Designing a Minibinder Against a Micrococcaceae Mobilization Protein

The target is a mobilization protein from Micrococcaceae, and the binder is a small helical minibinder.

Target sequence: MGEAKTVRRLGKSRRDNEKGGRTEYIKVWCSPEEKAAVVVKAEQQGVTAPRLLFESAMAQPGETAFDRRNLAQELLGIRTLLGAVSNNMNQIARHANATGEFPDDAAAAVAVARRLMARIDEAVVQVMRP

Starting binder sequence: MSEEELKKEEEIWEELVKAIKEVFEKTDDPEIAQFYAYEAALKILEEEAKSPLKLLILLRKAHNLINELFEKKEEEEEQ

A model of the two together, with the target as the first chain:
């Protein structure tokens, strides 16, 4: 009965061995001024100081948590722009039909905008993952 | 951004400018020109601006250019 709920205590912790938990550390000596500067920068980026240091050392440009949130905001802005462009193209197509002049395949053109919006939505999801 | 990434982005931009300006030169009605210019720009961006960052930058620039040319063409009609 109680054995199942204490699997982690059976002398062989599969969670520690298999999950890649953060079990190690790297000690960094710095001056009080250096420490304060890193803490301020970490707060500005919405992460802890150890997380800032690790991500900066391992990350490609534009991959910090702060950069990811900024990119997501820019992507949402351009998605809004694509929506406005799509609506404008539909309005132009409807007006042209009323005057007898018709743009080539308005539905196909709007479909391109919608595919680009879908690519942006996917990118936002990837960027915003916790 | 590497110097080569900037050159690739610039090459796409030059293609966009050429396509947009050709539309506005060939099409008399400002609204119809705007439609075809967006169509051309979006097709180029879908094919060539694969990264979200390039898409962001280039679409904003194309949108601004199309608006600028649209306004100039409307002014020519108002005489």
């Amino acid at each position: 009965m109680g054995e199942a709920k204490t699997v982690r205590r059976l002398g062989k912790s599969r969670r520690d061995n298999e999950k890649g938990g953060r079990t190690e550390y790297i000690k960094v000596w710095c001056s009080p001024e250096e420490k304060a500067a890193v803490v301020v920068k970490a707060e500005q980026q919405g992460v802890t100081a150890p997380r800032l240091l690790f991500e900066s050392a391992m990350a490609q440009p534009g991959e910090t948590a702060f950069d990811r949130r900024n990119l997501a905001q820019e992507l949402l802005g351009i998605r809004t722009l694509l929506g406005a462009v799509s609506n404008n193209m539909n309005q132009i197509a409807r007006h042209a039909n009323a005057t007898g002049e018709f743009p080539d395949d308005a539905a196909a053109a709007v479909a391109v905008a919608r595919r680009l919006m879908a690519r942006i939505d996917e990118a936002v999801v990837q960027v915003m993952r916790p | 951004m590497s110097e080569e990434e900037l050159k690739k982005e610039e090459e796409i931009w030059e293609e966009l400018v050429k396509a947009i300006k050709e539309v506005f030169e060939k099409t008399d009605d400002p609204e119809i020109a705007q439609f075809y210019a967006y169509e051309a720009a979006l097709k180029i961006l879908e094919e060539e601006a694969k990264s979200p960052l390039k898409l962001l930058i280039l679409l904003r620039k194309a949108h601004n250019l199309i608006n600028e040319l649209f306004e100039k063409k409307e002014e020519e009609e108002e005489q």

Every structure and every binding outcome described here is a computed estimate, and only experiments could confirm it.

Q: The parent sequence is the best design so far, which at first is the starting binder. What happens in a step that changes Glu9 to Leu on the binder's first helix and Leu56 to Ser on its third?

A: The double edit is a better predicted binder, and it becomes the new parent sequence. Residue 9 has no steady contact with the target before or after. Leu56 rests against target Glu74 and Ile78; Ser56 gives up Ile78 but hydrogen-bonds to Glu74. A small polar side chain probably suits a charged neighbor better than a greasy one does. Nearby, binder Ile32 gains contact with target Phe102, while binder Phe35 loses Pro103. Because the edits arrive together, the gain can't be assigned to either one.

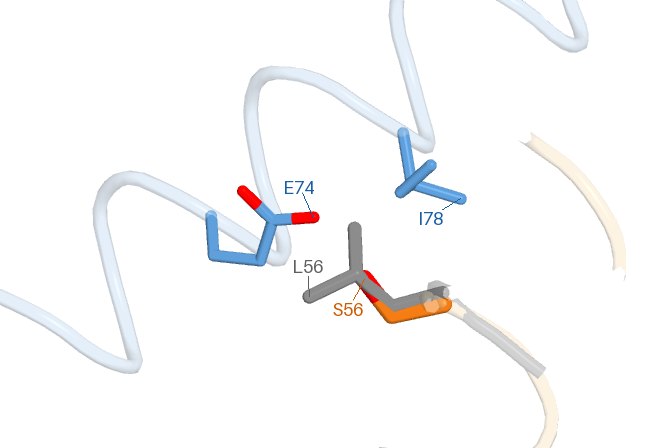
Close-up of Leu56 to Ser, with the old side chain in gray, the new one in orange, and target residues Glu74 and Ile78 in blue. Only one of the repeated predictions is pictured each time, with dashes for its possible hydrogen bonds; the description keeps to bonds found in a majority of the models.

Q: On helix 2, what do Tyr38 to Ile and Leu42 to Asn do together?

A: They bring a large predicted loss, so the parent sequence stays as it is. In the parent, Tyr38 covers target Val85 and Met89, and Leu42 nestles among target Val112, Ala113 and Leu116. With both edits in place, the model no longer settles on a trustworthy binding arrangement, so there are no new contacts to compare. A likely contributor is the polar Asn, which is a poor match for a greasy patch, but the pair can't be separated.

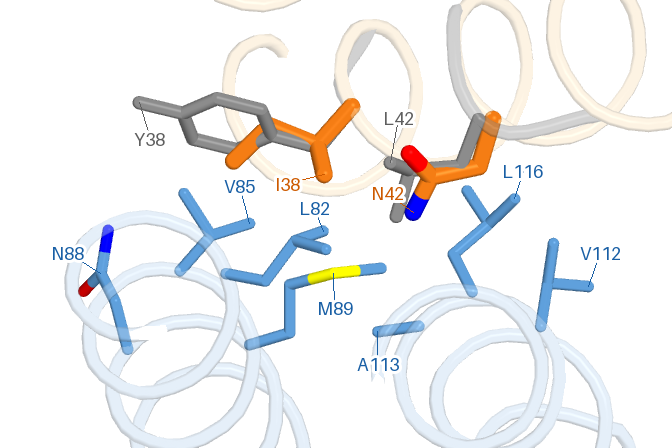
Close-up of Tyr38 to Ile and Leu42 to Asn, laid onto the earlier design's pose, with target residues including Val85, Met89, Val112, Ala113 and Leu116.

Q: Glu39, also on helix 2, sits near the target's acidic Asp105. What follows from the single edit Glu39 to Lys?

A: This variant comes out behind in the prediction, by a plain margin, and is not carried forward. Glu39 touches target Ala109 and has a like charge close to Asp105. Lys39 keeps the Ala109 contact and removes the like-charge pairing, yet no salt bridge to Asp105 appears in the model. Meanwhile, binder Phe35 loses Ala109 and binder Leu42 loses Leu116. Those lost greasy contacts may outweigh the relief in charge.

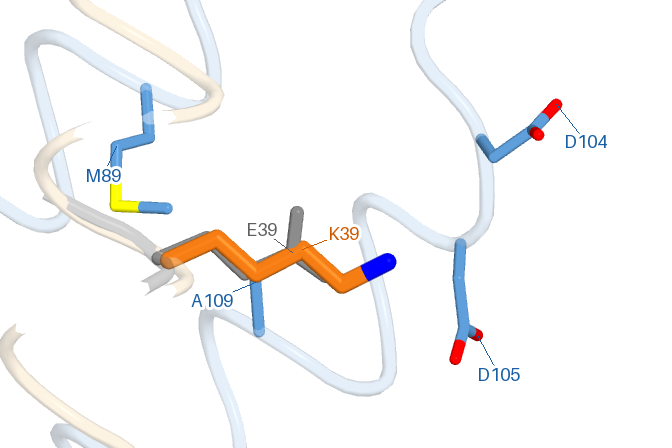
Close-up of Glu39 to Lys, with target residues Met89, Asp104, Asp105 and Ala109.

Q: What is the effect of pairing Lys43 to Arg, on helix 2, with Pro52 to Asn, at the start of helix 3?

A: Affinity is expected to be much reduced, and the parent sequence is kept. Lys43 makes only marginal contact with target Val112, whereas Pro52 sits against target Leu75 and Ala123. The variant yields no binding pose the model is sure of. Replacing a nonpolar side chain with a polar one beside Leu75 and Ala123 may be part of the cause, though the step doesn't isolate it from the Arg edit.

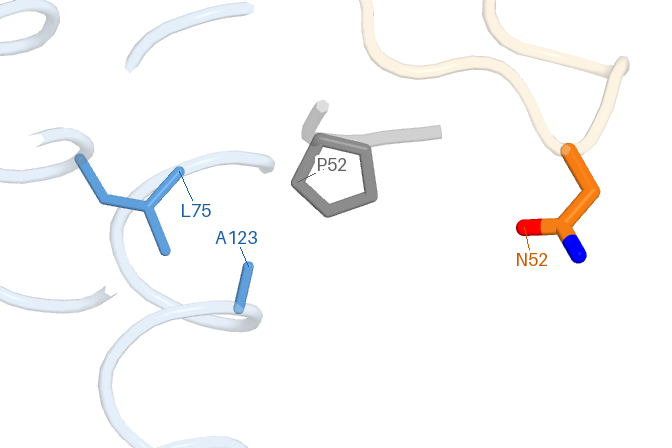
Close-up of Pro52 to Asn, laid onto the earlier design's pose, with target residues Leu75 and Ala123.

Q: What if Glu39 becomes Arg while Glu46, further along helix 2, becomes Thr?

A: The result is a far poorer predicted binder, and neither edit is kept. Arg39 still touches target Ala109, as Glu39 does. The bigger change is at position 46. Glu46 forms a salt bridge with target Arg115, rests against Val112 and Leu116, and has a backbone hydrogen bond to Arg119. Thr46 retains only faint contact with Val112, Leu116 and Arg119. Thr carries no charge to pair with Arg115, which plausibly contributes to the loss, although the Arg edit is present too.

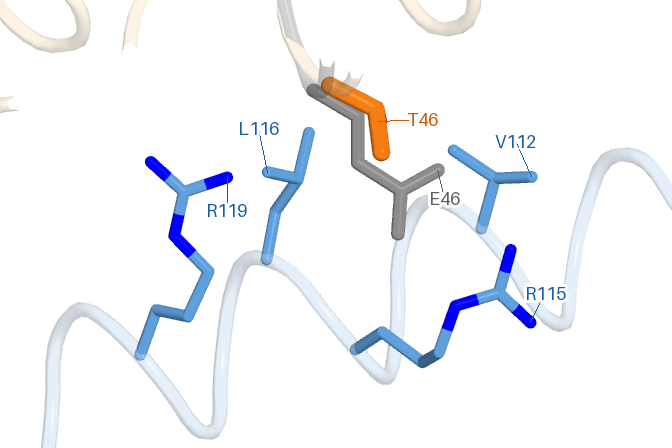
Close-up of Glu46 to Thr, with target residues Val112, Arg115, Leu116 and Arg119.

Q: Phe35 on helix 2 and Leu59 on helix 3 both face the target. How does the design respond to Phe35 to Ile with Leu59 to Met?

A: It falls far behind in the prediction, and the parent sequence is unchanged. Phe35 touches target Met89, Ile92, Phe102, Ala106 and Ala109; Ile35 holds all of these except Ala109. Met59 actually adds Ile78 and Leu81 to the Leu82 contact that Leu59 already has. The hydrogen bond from binder Ser56 to Glu74 disappears. Ile is smaller than Phe and not aromatic, so it may fill this site less well, but the joint edit leaves that unproven.

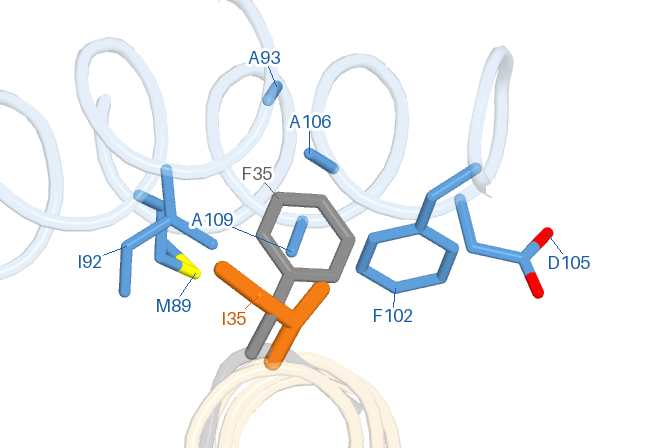
Close-up of Phe35 to Ile, with target residues Met89, Ile92, Ala93, Phe102, Asp105, Ala106 and Ala109.

Q: Does the binder need an aromatic ring at position 38, or will the single edit Tyr38 to Met serve?

A: Here Met gives a plain predicted loss, so Tyr38 remains. The direct contacts look the same: both side chains rest against target Val85 and Met89. Elsewhere, binder Leu42 picks up Met89 while binder Glu31 loses Ile92. These shifts don't clearly explain the result.

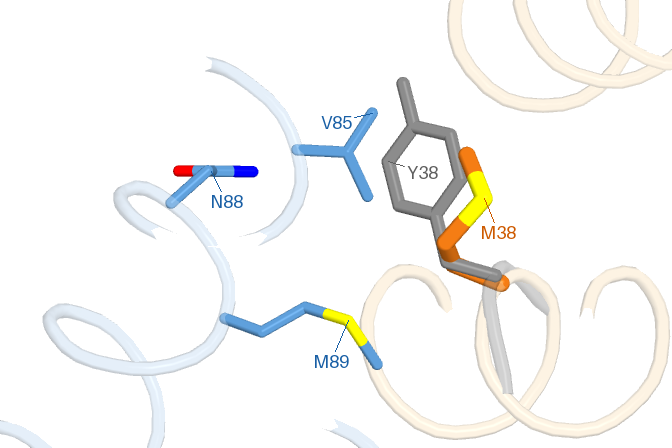
Close-up of Tyr38 to Met, with target residues Val85, Asn88 and Met89.

Q: Can position 35 take a larger aromatic side chain? This step combines Phe35 to Trp with Leu45 to His, both on helix 2.

A: The combination is expected to reduce affinity greatly, and it is set aside. Leu45 has only slight contact with target Arg119, while Phe35 is surrounded by Met89, Ile92, Phe102, Ala106 and Ala109. No dependable complex emerges for the variant. Trp is bulkier than Phe and may be too large for the space available, but the His edit could also contribute.

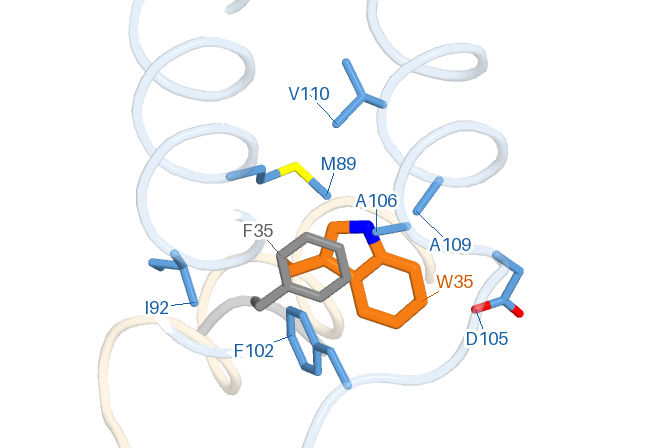
Close-up of Phe35 to Trp, laid onto the earlier design's pose, with target residues including Met89, Ile92, Phe102, Ala106 and Ala109.

Q: What changes when Glu46 is shortened to Asp and Lys50, in the loop after helix 2, becomes Glu?

A: In the prediction, almost nothing: the variant comes out level with the parent sequence, which is retained. Asp46 keeps the contacts with target Val112 and Leu116, the salt bridge with Arg115 and the backbone hydrogen bond to Arg119, and adds a salt bridge with Arg119. At position 50, a like charge near Arg119 gives way to slight contact with it. Against this, binder Phe35 loses Ala109 and binder Leu42 loses Val112. Keeping a negative charge at position 46 may be what preserves the interface there.

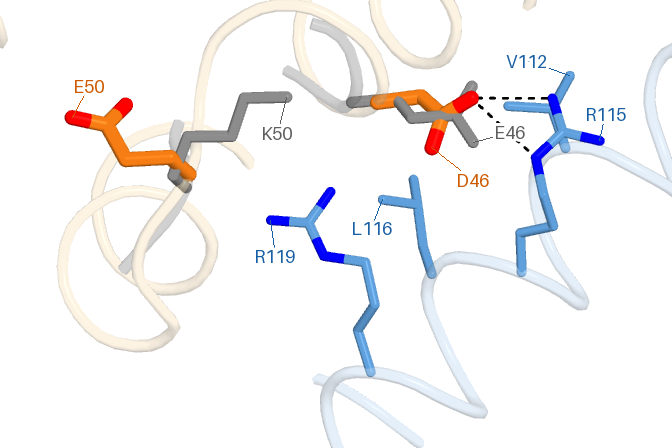
Close-up of Glu46 to Asp and Lys50 to Glu, with target residues Val112, Arg115, Leu116 and Arg119.

Q: And if position 46 loses its charge altogether, through Glu46 to Ala, alongside Leu59 to Ile on helix 3?

A: The prediction shows a large loss, and the parent sequence stands. Ala46 still reaches Leu116 and keeps the backbone hydrogen bond to Arg119, but the contact with Val112 and the salt bridge with Arg115 are gone. Ile59 keeps Leu82 and gains Ile78. Several neighbors lose contacts as well, including Ser56, whose hydrogen bond to Glu74 is missing. The absent charge at position 46 is a reasonable suspect, not an isolated cause.

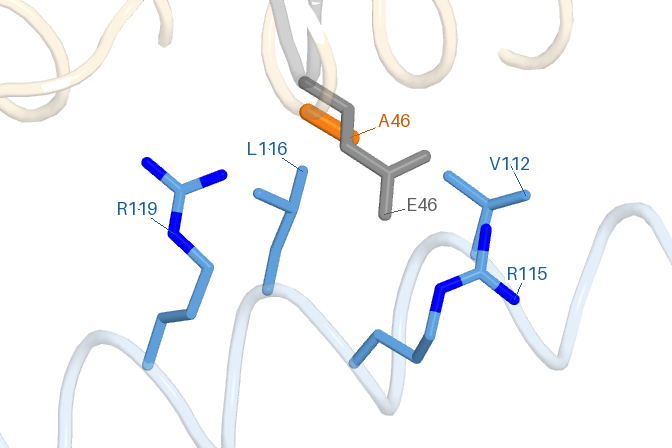
Close-up of Glu46 to Ala, with target residues Val112, Arg115, Leu116 and Arg119.

Q: Ala41 lies on helix 2 without any steady contact with the target. What does the single edit Ala41 to Met do?

A: It comes out ahead in the prediction, by a plain margin, and is carried forward in a new parent sequence. Met41 reaches target Val85, and binder Tyr38 adds contact with Asn88. There are costs: binder Phe35 and Glu39 both lose Ala109, and Leu42 loses Leu116. The longer, nonpolar Met probably helps by covering a greasy target residue that Ala leaves untouched.

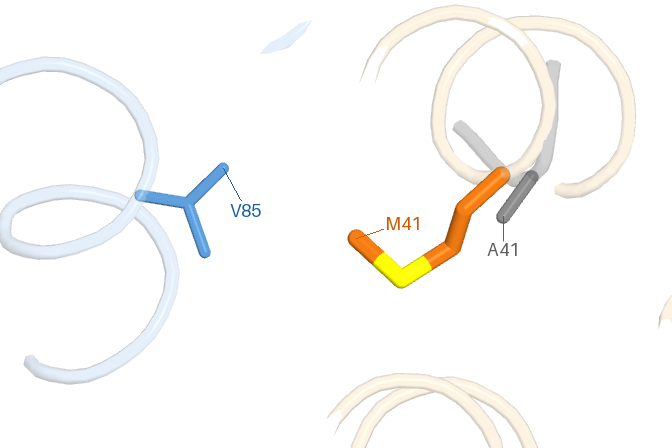
Close-up of Ala41 to Met, with target residue Val85.

Q: With Met41 now in place, how does Tyr38 to Met fare on its second appearance?

A: This time the edit makes no real difference to predicted binding, and the parent sequence keeps Tyr38. Met38 holds target Val85 and Met89 but gives up Asn88. The same edit is a plain loss before Met41 is present, so its effect seems to depend on the surroundings. The contacts don't show why.

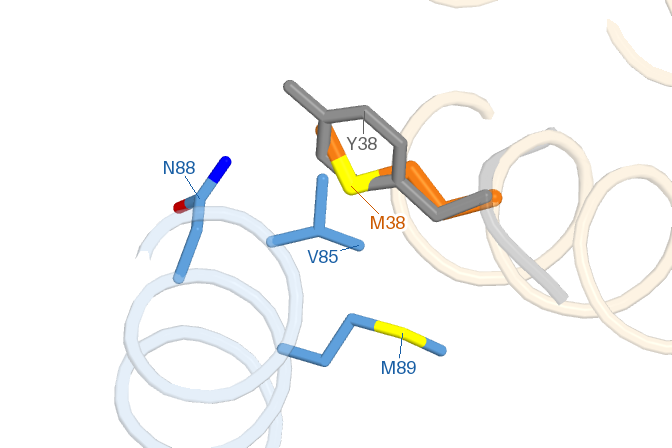
Close-up of Tyr38 to Met, with target residues Val85, Asn88 and Met89.

Q: What does Phe35 to Leu do when it is joined by Ala49 to Val, in the loop between helices 2 and 3?

A: The pair is a much poorer predicted binder and goes no further. Val49 keeps the backbone hydrogen bond to target Arg119. Leu35 stays against Met89, Ile92 and Phe102 but loses Ala106. Binder Tyr38 also loses Asn88, and Met41 loses Val85, despite new contacts from Glu39 to Ala109 and from Leu42 to Met89. Leu lacks the aromatic ring and size of Phe, which may weaken this part of the interface, although Val49 can't be excluded as a cause.

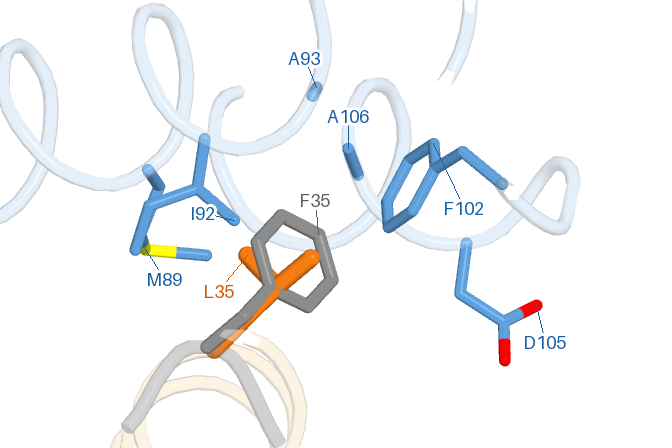
Close-up of Phe35 to Leu, with target residues Met89, Ile92, Ala93, Phe102, Asp105 and Ala106.

Q: What does the same position make of Pro, in the single edit Phe35 to Pro?

A: Predicted binding drops by a large amount, and Phe35 stays. In the parent, Phe35 contacts target Met89, Ile92, Phe102 and Ala106; with Pro, the model can't place the binder with confidence. Since this edit stands alone, the loss belongs to it. Pro is well known for disturbing helices, so the damage may come from the helix as much as from the missing ring.

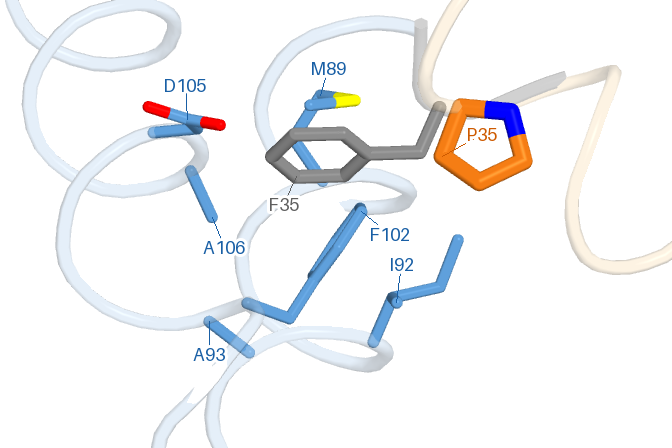
Close-up of Phe35 to Pro, with target residues Met89, Ile92, Ala93, Phe102, Asp105 and Ala106.

Q: Two charged binder residues change next: Glu46 to Ala on helix 2 and Arg60 to Phe on helix 3. What is the outcome?

A: The design falls well behind in the prediction, and both charged residues remain in the parent sequence. Glu46 has its salt bridge with target Arg115, and Arg60 has one with target Glu74 while also resting against Ile78. Neither Ala nor Phe can form a salt bridge, and the variant has no reliable predicted pose. Losing both charges at once is a plausible reason, with the share of each unknown.

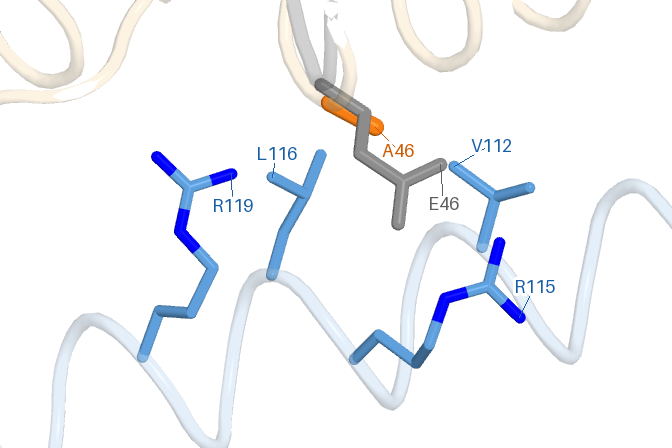
Close-up of Glu46 to Ala, with target residues Val112, Arg115, Leu116 and Arg119.

Q: Glu39 to Lys returns, now in the background that contains Met41. Does the setting matter?

A: The variant now roughly ties with the parent sequence, which is kept. Glu39 makes only slight contact with target Met89 and Ala109, whereas Lys39 forms a salt bridge with Asp105. At the same time, binder Tyr38 loses Asn88 and Met41 loses Val85. The new charge pairing may be offset by those losses, which would fit a result with no clear change.

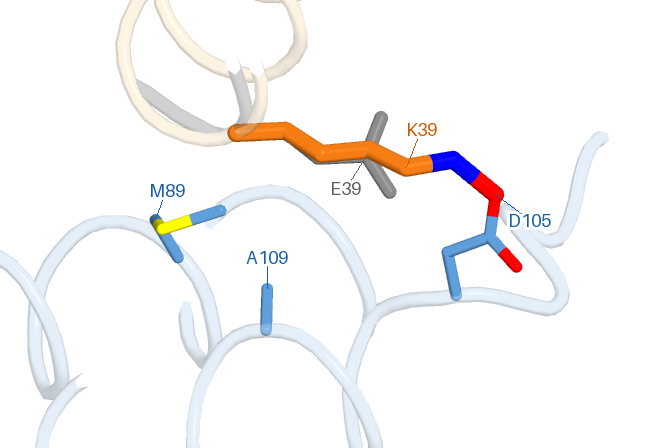
Close-up of Glu39 to Lys, with the old binder laid onto the new pose and target residues Met89, Asp105 and Ala109.

Q: What becomes of the interface when Glu46 to Tyr is combined with Leu55 to Met on helix 3?

A: A large loss is predicted, and the parent sequence is unaltered. The whole binder shifts on the target. Tyr46 is left with faint contact with Arg119, without the salt bridge to Arg115. Leu55 sits against target Leu116 and Ile120, but Met55 lands on Leu71 instead. The contacts of Tyr38 with Asn88 and Met41 with Val85 vanish, as does the Ser56 hydrogen bond to Glu74. Swapping a charged side chain for a bulky uncharged one may help drive the shift, but the two edits can't be told apart.

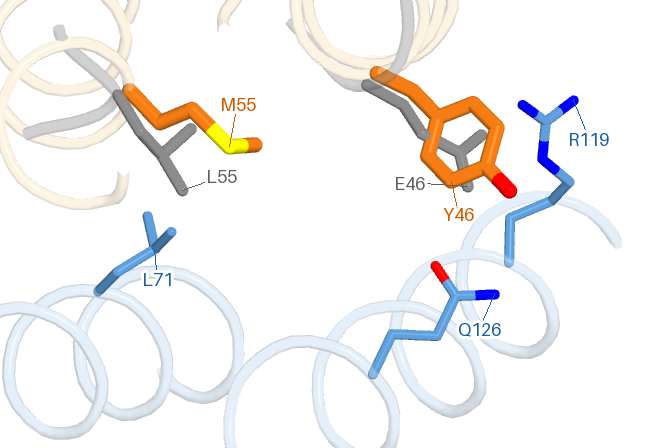
Close-up of Glu46 to Tyr and Leu55 to Met, with the old binder laid onto the new pose and target residues Leu71, Arg119 and Gln126.

Q: What do Glu39 to Leu and Met41 to His do together on helix 2?

A: They are expected to reduce affinity severely, so neither enters the parent sequence. Glu39 has only light contact with target Met89 and Ala109, while Met41 covers Val85. The variant gives no pose that can be relied on. His is more polar than Met and may suit Val85 less well, but the Leu edit clouds the reading.

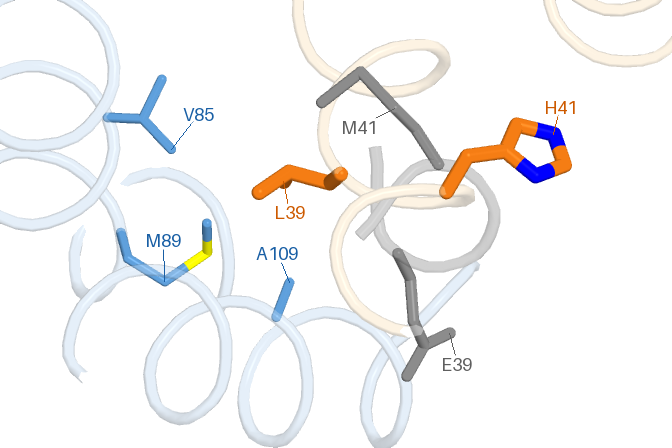
Close-up of Glu39 to Leu and Met41 to His, with target residues Val85, Met89 and Ala109.

The overall best design is therefore the parent sequence carrying Glu9 to Leu, Leu56 to Ser and Ala41 to Met. It is predicted to bind far better than the starting binder, and its modelled interface is confident.

Final binder sequence: MSEEELKKLEEIWEELVKAIKEVFEKTDDPEIAQFYAYEAMLKILEEEAKSPLKLSILLRKAHNLINELFEKKEEEEEQ

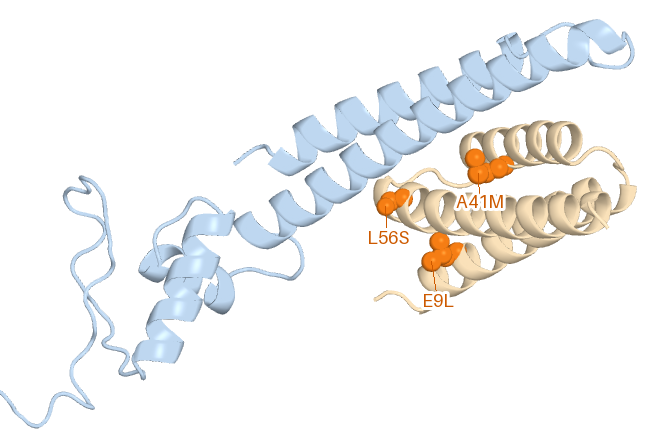
The whole final complex, with the target in pale blue, the binder in pale orange, and the side chains that differ from the start shown as orange spheres.

What does this target want from a binder? The predictions favor a greasy face on helix 2, centered on Phe35, which meets target Met89, Ile92, Phe102 and Ala106. Ile, Leu, Trp and Pro all do much worse there, though only Pro is tested alone, and it may harm the helix itself. Position 41 favors a long nonpolar side chain that reaches Val85; Met is the one single edit that brings a predicted gain. Leu42 offers a nonpolar match to Ala109, Val112 and Ala113, and the one variant with a polar Asn there fares badly, though alongside another edit. Position 38 is more forgiving: Met costs something in one background and nothing clear in the other.

Next to this face, the predictions favor a negative charge at position 46, facing target Arg115 and Arg119. Asp, paired with an edit at position 50, holds level, while Thr, Ala and Tyr all appear in much weaker combinations. At position 39, a positive charge near Asp105 brings no gain in either background, even when a salt bridge forms.

On helix 3, Pro52, Leu55 and Leu59 supply nonpolar contacts, Ser56 hydrogen-bonds to Glu74, and Arg60 pairs with the same Glu74. Changes at 52, 55, 59 and 60 appear only in losing pairs, so keeping these residues is the cautious choice, not a proven need. What the predictions advise against is replacing Phe35, removing the charge at position 46, or putting polar groups against the target's greasy patches.